# Mutating a minibinder against adenylosuccinate lyase

Target, a sequence from adenylosuccinate lyase: MPPPRTLSPGWGPRTARAAAALATNELRVAYALHPVRLLTELRAPEAVPALITTLRRRLRPHDPYRRVALACVEGLGELGDPRAEPVLGDALAHPALAEAAVRALARIPRPR

Starting binder, 79 residues: MSIVEELKELAEKGPDNPEELLKKLKEILEKHGYDSSEVDKIYKEYKEIRKNPKNYKSEEVAVAFVIIKILEVKRKLLQ

Backbone model:
Amino acid sequence: MPPPRTLSPGWGPRTARAAAALATNELRVAYALHPVRLLTELRAPEAVPALITTLRRRLRPHDPYRRVALACVEGLGELGDPRAEPVLGDALAHPALAEAAVRALARIPRPR
Amino acid sequence: MSIVEELKELAEKGPDNPEELLKKLKEILEKHGYDSSEVDKIYKEYKEIRKNPKNYKSEEVAVAFVIIKILEVKRKLLQ
Repeated sequence: MPPPRTLSPGWGPRTARAAAALATNELRVAYALHPVRLLTELRAPEAVPALITTLRRRLRPHDPYRRVALACVEGLGELGDPRAEPVLGDALAHPALAEAAVRALARIPRPR
Repeated sequence: MSIVEELKELAEKGPDNPEELLKKLKEILEKHGYDSSEVDKIYKEYKEIRKNPKNYKSEEVAVAFVIIKILEVKRKLLQ
């Protein structure tokens, strides 16, 4: 019954929680850039919810963390999960994010 | 036991202490014959994280930071 321990995918619950904790840390938002990009690369189950949460917080007026917001938009497009469509749509209203949000939405499949 | 498996186990089941995690990361790399100088760089960055008094939750963030760095090391070994 134990899962194979060798050559398993690189995810695990502690690793995913660690990346999500860094990505969503309001006290250390400047450090969120790397965890956001890493969550995207890992394709962890927590990645889409954490990137949505982080991006939504960055959509407030006058938010200074545009690089983190851009990384979330890019990551959500890369992950391609339809759950991101609403927050990416909201990002279209932000001039610094709009072009990236268009590209990310184009990468989200639309069910028929 | 492969280095990739050891690094995954360290990230998932290693101590909840950033310095102990980094020590074990270094030991694993050296045990398998890899250059461990990146661990010294990670340790310096960890120390910078701990210096800022505004980060009163820095222990949780510092542990998370080190776990993510272990995963980055593991990913590079898979390339």

The site runs from a target loop containing W11 and G12, along a helix carrying R14, T15, A18, A19 and L22, through a loop with L27 and R28, and on to the helical residues Y31, H34 and L38. The starting binder lays helix 4 across this surface, while the end of its helix 1 and the following loop meet target R14.

Every structure and every change in binding described here comes from computation, not from measurement at the bench. Each round mutates the working design, the best binder so far, which at first is the starting sequence.

## The target helix from R14 to L22

Round 1 changes E to Q at position 12, K to L at position 13 and I to L at position 49. Binder E12 hydrogen bonds to the backbone of target G12, R14 and T15 and to the T15 side chain. Binder K13 grazes target R14, and binder I49 rests on target Y31. Placed in the working design, the trio shifts predicted binding unfavorably. No reliable bound arrangement emerges, and the blame cannot be divided among the three.

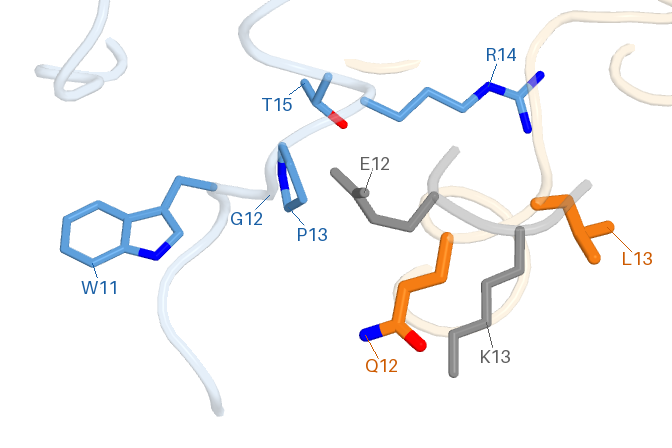
E to Q at position 12 and K to L at position 13, overlaid on the earlier pose, with old side chains gray, new ones orange and target W11 through T15 blue. The close-ups each come from a single predicted structure, whose polar contacts are dashed; a bond that most other predictions lack is treated as absent in the text.

Round 2 changes A to L at position 64, where helix 4 sits against target A18 and L22. The variant is predicted to associate less readily than the working design. Its placement is uncertain, but leucine may fit poorly where the two helices come close.

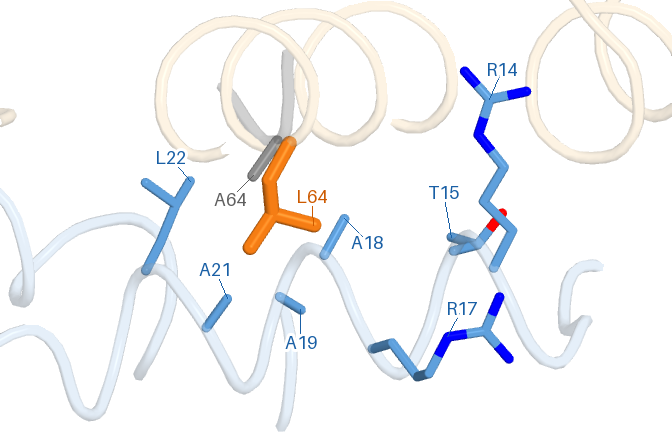
A to L at position 64, overlaid on the earlier pose near target A18, A21 and L22.

Round 3 changes D to Y at position 16, a loop residue that forms a salt bridge with target R14. All told, the variant is expected to bind more weakly. It has no dependable pose, plausibly because tyrosine lacks the negative charge that pairs with the arginine.

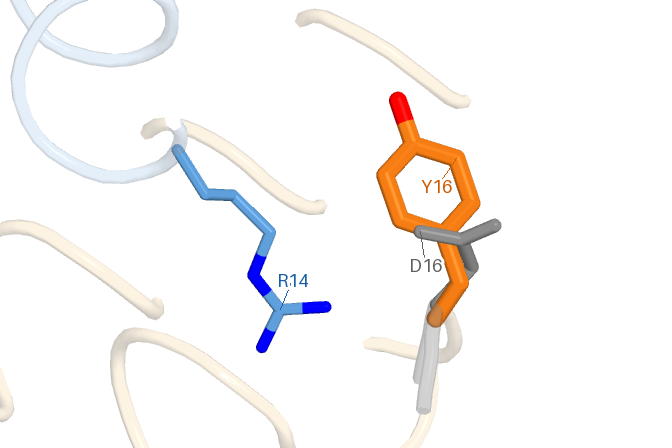
D to Y at position 16, beside target R14.

Round 4 changes I to L at position 68, which lies among target A18, A19, L22 and L38. The computation places it level with the working design. Leucine trades target A18 for P35, and binder K8 picks up target P9. The patch seems to accept either hydrophobic shape, and the isoleucine stays.

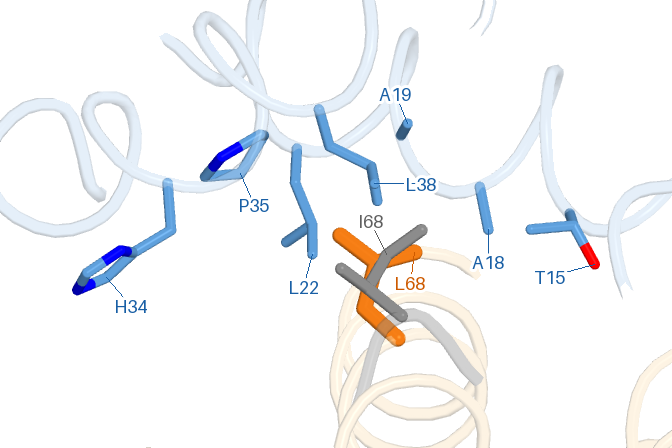
I to L at position 68, among target A18, A19, L22, P35 and L38.

Round 5 changes E to D at position 5, L to E at position 10 and E to W at position 72. Binder E5 has no lasting contact, L10 brushes target R14, and E72 just reaches target H34 and L38. According to the prediction, the binder is no better or worse at holding the target. Binder W72 now leans on target H34, and binder K8 and A11 meet target W11. A backbone hydrogen bond to target R14 appears at binder E10 while another disappears at P15. The added contacts bring no clear benefit, and the mutations are dropped.

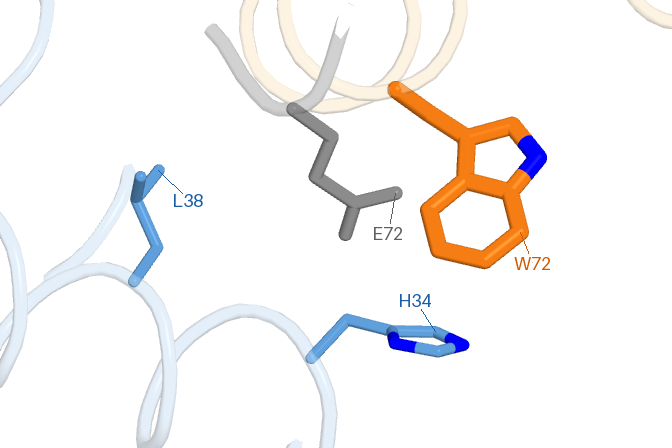
E to W at position 72, next to target H34 and L38.

Round 6 changes E to D at position 12, the residue hydrogen bonded to target G12, R14 and T15. In the working design, this moves computed binding in the unfavorable direction, and no convincing complex results. The first turn of a helix exposes backbone NH groups that suit a carboxylate. Aspartate keeps the charge but is one carbon shorter, so reach probably matters.

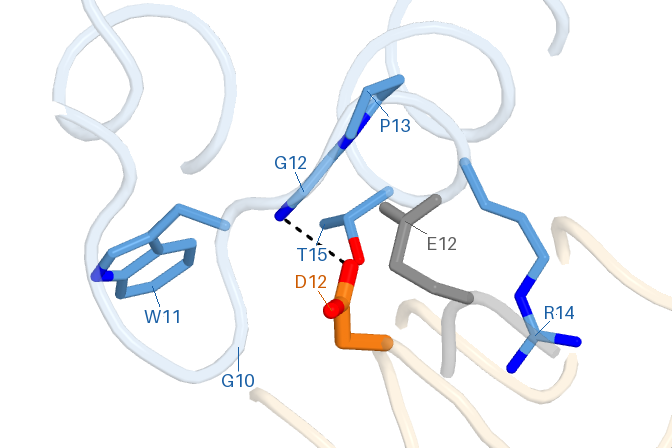
E to D at position 12, with target G10 through T15.

## Helix 4 and the flanking positions

Round 7 changes I to V at position 68, again facing target A18, A19, L22 and L38. The variant is modelled to associate about as readily as the working design. Valine keeps those partners, and binder F65 settles against target L22. A slightly smaller hydrophobic residue apparently does the same job, and it is not adopted.

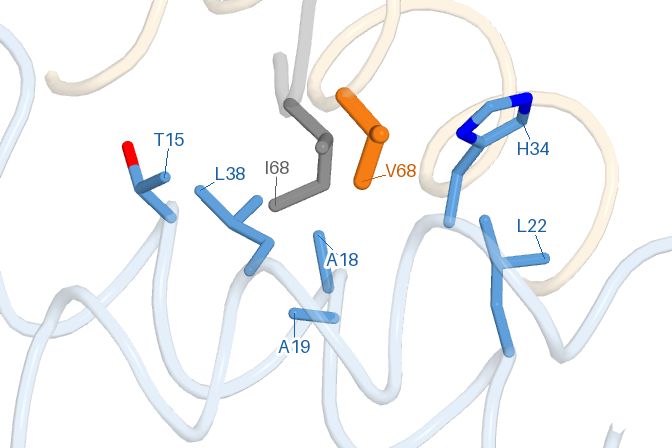
I to V at position 68, facing target A18, A19, L22 and L38.

Round 8 changes R to G at position 75, where the arginine lies against target E41 and forms a salt bridge with it. Overall, the variant is predicted to bind no differently. Glycine makes no lasting contact, and binder N55 lets go of target R28. The salt bridge seems to contribute little, though R75 remains in the working design.

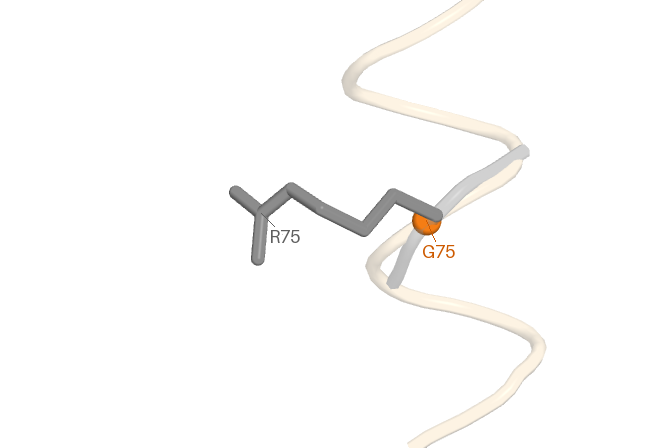
R to G at position 75, with the old binder overlaid on the new pose and no target residue near enough to draw.

Round 9 changes F to W at position 65 and L to M at position 71. Binder F65 skims target L22, and binder L71 rests on target T15. The pair comes out level with the working design in the prediction. Tryptophan engages target L22 and Y31, methionine adds target W11, and binder K74 hydrogen bonds to the backbone of target G10. The broader footprint gives no evident advantage, and neither mutation is kept.

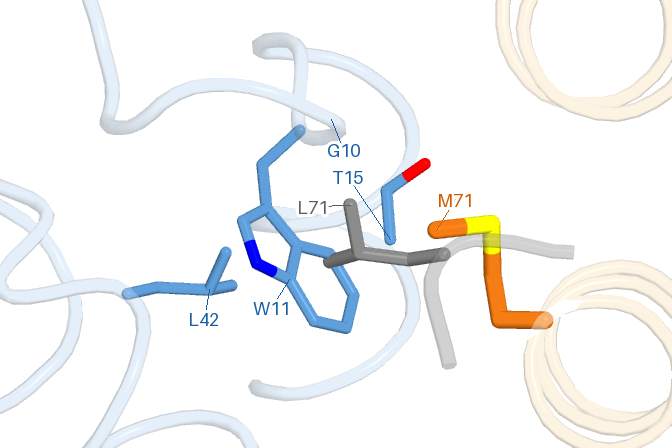
L to M at position 71, near target G10, W11, T15 and L42.

Round 10 changes L to F at position 21, a helix 2 residue in only glancing contact with target R14. According to the prediction, the binder becomes worse at holding the target. There is no trustworthy pose to inspect, but the ring may crowd the binder's own structure around that arginine.

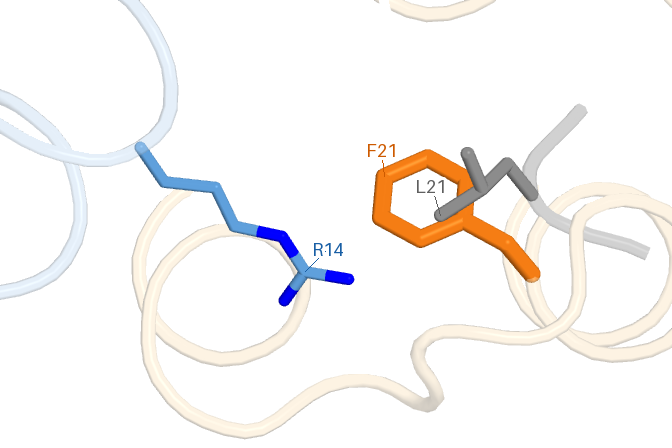
L to F at position 21, beside target R14.

Round 11 changes I to F at position 67, which sits against target R14 and A18. Introduced into the working design, it shifts modelled binding unfavorably. The docking is uncertain, and a likely explanation is that a rigid ring needs more room than this spot offers.

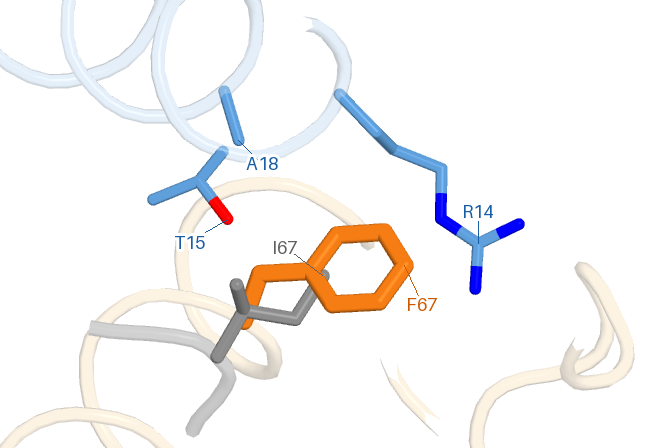
I to F at position 67, with target R14, T15 and A18.

## The target surface from L22 to L38

Round 12 changes L to F at position 10, Y to H at position 56 and E to W at position 60. Binder L10 brushes target R14, while the other two have no stable partner on the target. The variant is expected to associate less readily than the working design. It cannot be placed reliably, and the sparse original contacts do not explain the loss.

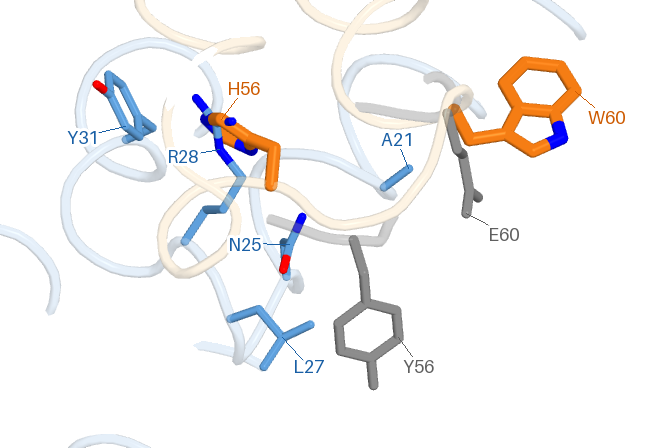
E to W at position 60 and Y to H at position 56, overlaid on the earlier pose near target N25, L27, R28 and Y31.

Round 13 changes V to F at position 61, early in helix 4, where valine only just reaches target L22, N25 and R28. All told, the variant is predicted to bind more strongly. Phenylalanine presses against those residues and target Y31, probably filling space that valine leaves open. F61 enters the working design.

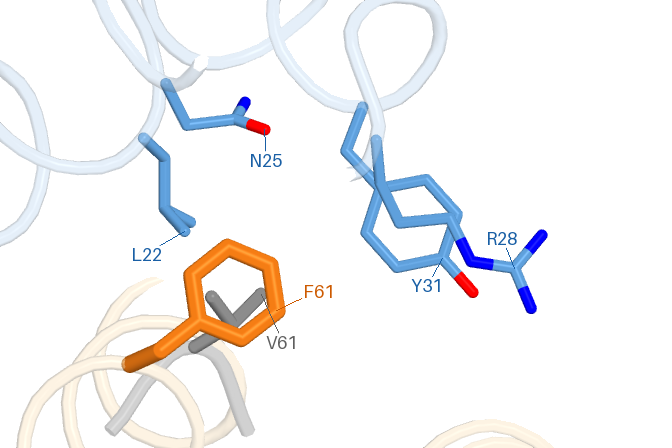
V to F at position 61, among target L22, N25, R28 and Y31.

Round 14 changes A to D at position 64, I to W at position 68 and L to Y at position 71. In the working design, the alanine touches target A18 and L22, the isoleucine target A18, A19 and L22, and the leucine target W11, T15 and L38. The computation places the variant above the working design.

Binder D64 forms a salt bridge with target R17 and lies against target A18 and A21. Binder W68 spans target A19, L22, H34, P35 and L38, while Y71 keeps the leucine's partners. Elsewhere, binder F61 trades target R28 for A21, binder I49 leaves target Y31, and binder E72 leaves target H34. The broad indole and the new charge pair are both plausible contributors, but neither is tested alone. All three mutations carry forward.

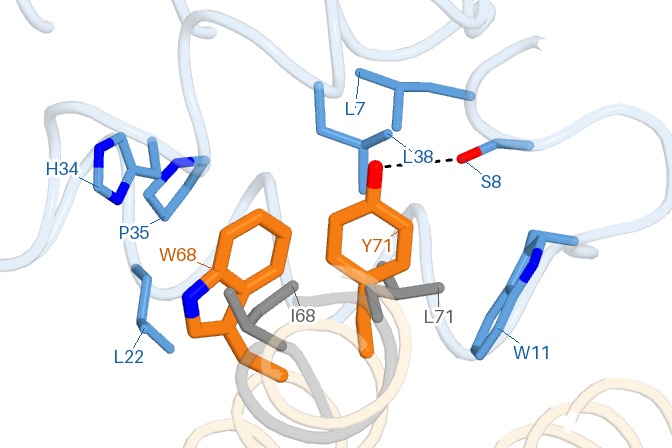
I to W at position 68 and L to Y at position 71, with target W11, L22, H34, P35 and L38.

## The rim and the center of the interface

Round 15 changes L to D at position 21, where leucine still grazes target R14. According to the prediction, this makes the binder far worse at holding the target. Yet aspartate forms a salt bridge with target R14, and binder F61 gains target Y31, so the contacts do not explain the drop. Position 21 may help pack the binder itself, where burying a charge would be costly. The mutation is dropped.

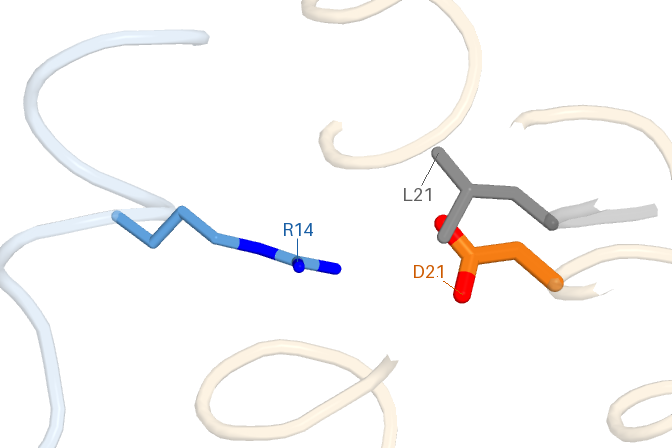
L to D at position 21, beside target R14.

Round 16 changes L to F at position 78, near the end of helix 4 and without any lasting target contact. Added to the working design, it shifts predicted binding favorably. Phenylalanine has no steady partner either, so the effect may be indirect. F78 is kept.

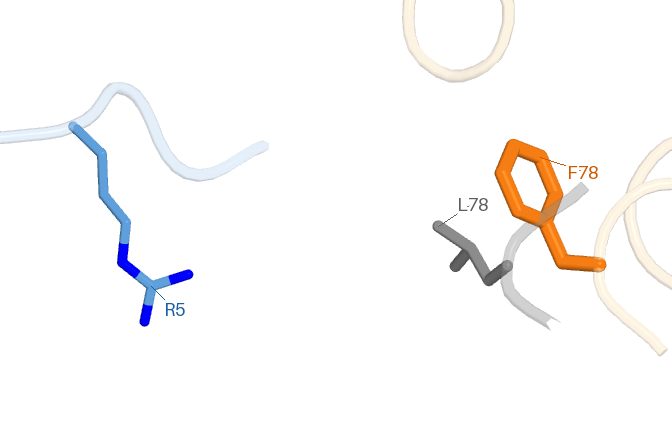
L to F at position 78, with target R5.

Round 17 changes L to I at position 21 and Y to P at position 56. The leucine skims target R14, and the tyrosine sits in a loop with no persistent target contact. The variant is computed to associate more readily than the working design. Neither new residue adds a contact, but binder K8 meets target G10, the binder P15 backbone hydrogen bonds to target R14, and binder F61 regains target R28. Proline may stiffen its loop, or isoleucine may adjust internal packing. Both carry forward, with their shares unknown.

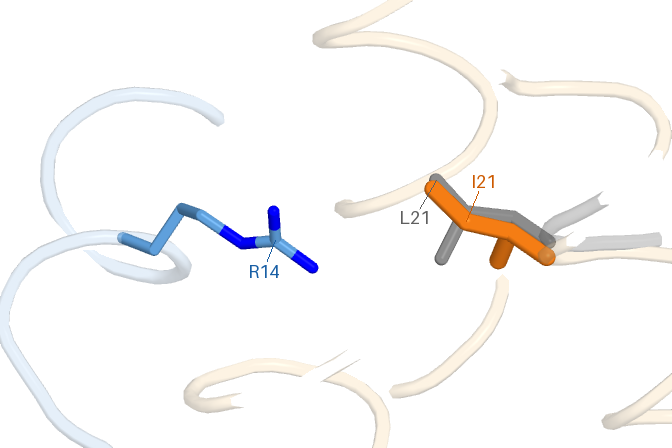
L to I at position 21, beside target R14.

Round 18 changes D to F at position 64 and W to R at position 68. The aspartate now touches target A18 and A21 without its earlier salt bridge, and the tryptophan covers target A19, L22, H34, P35 and L38. Taken together, the mutations are predicted to make binding much weaker, and no credible pose remains. Bulk at position 64, a charge on the largely hydrophobic patch, or both could be responsible. Neither mutation is kept.

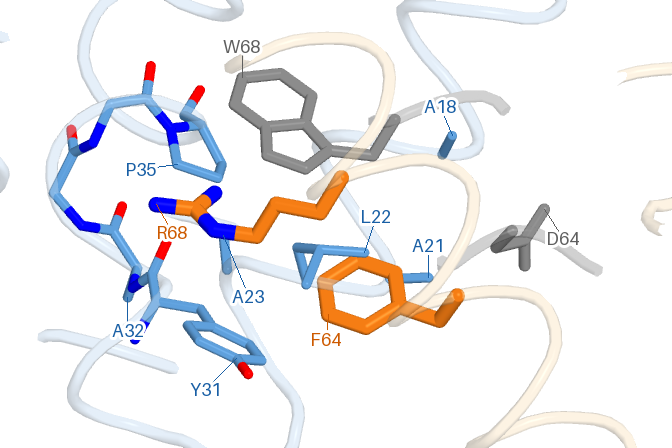
D to F at position 64 and W to R at position 68, overlaid on the earlier pose near target A18, A21, L22, H34 and P35.

## The whole interface

The best design comes from round 17 and is predicted to bind far better than the start. It carries the new residues I21, P56, F61, D64, W68, Y71 and F78, and its interface is modelled with confidence.

Final binder: MSIVEELKELAEKGPDNPEEILKKLKEILEKHGYDSSEVDKIYKEYKEIRKNPKNPKSEEFAVDFVIWKIYEVKRKLFQ

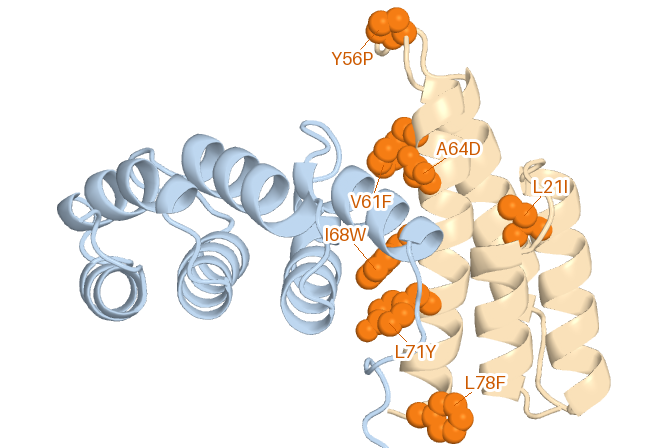
The final complex, with the target pale blue, the binder pale orange and side chains that differ from the start as orange spheres.

The predictions favor a polar anchor around target R14. Binder E12 caps the start of the target helix, D16 supplies a salt bridge, and the backbone at binder positions 10, 11, 14 and 15 hydrogen bonds to the arginine. Glutamate is preferred over the shorter aspartate at position 12, and aspartate over tyrosine at position 16.

Along binder helix 4, they favor aromatic rings where there appears to be room: F61 against target A21, L22, N25 and R28, W68 across the patch between target L22 and L38, and Y71 beside target W11. Of these, only F61 shows its benefit alone. Positions 64 and 67, facing target A18, seem to need more compact residues: alanine or aspartate at the first and isoleucine at the second.

The predictions argue against added bulk at those two positions, against a ring or an acid in place of the aliphatic residue at position 21, and, less certainly, against a charge at position 68. They also favor judging each mutation by the whole complex, since an extra contact or salt bridge need not improve computed binding.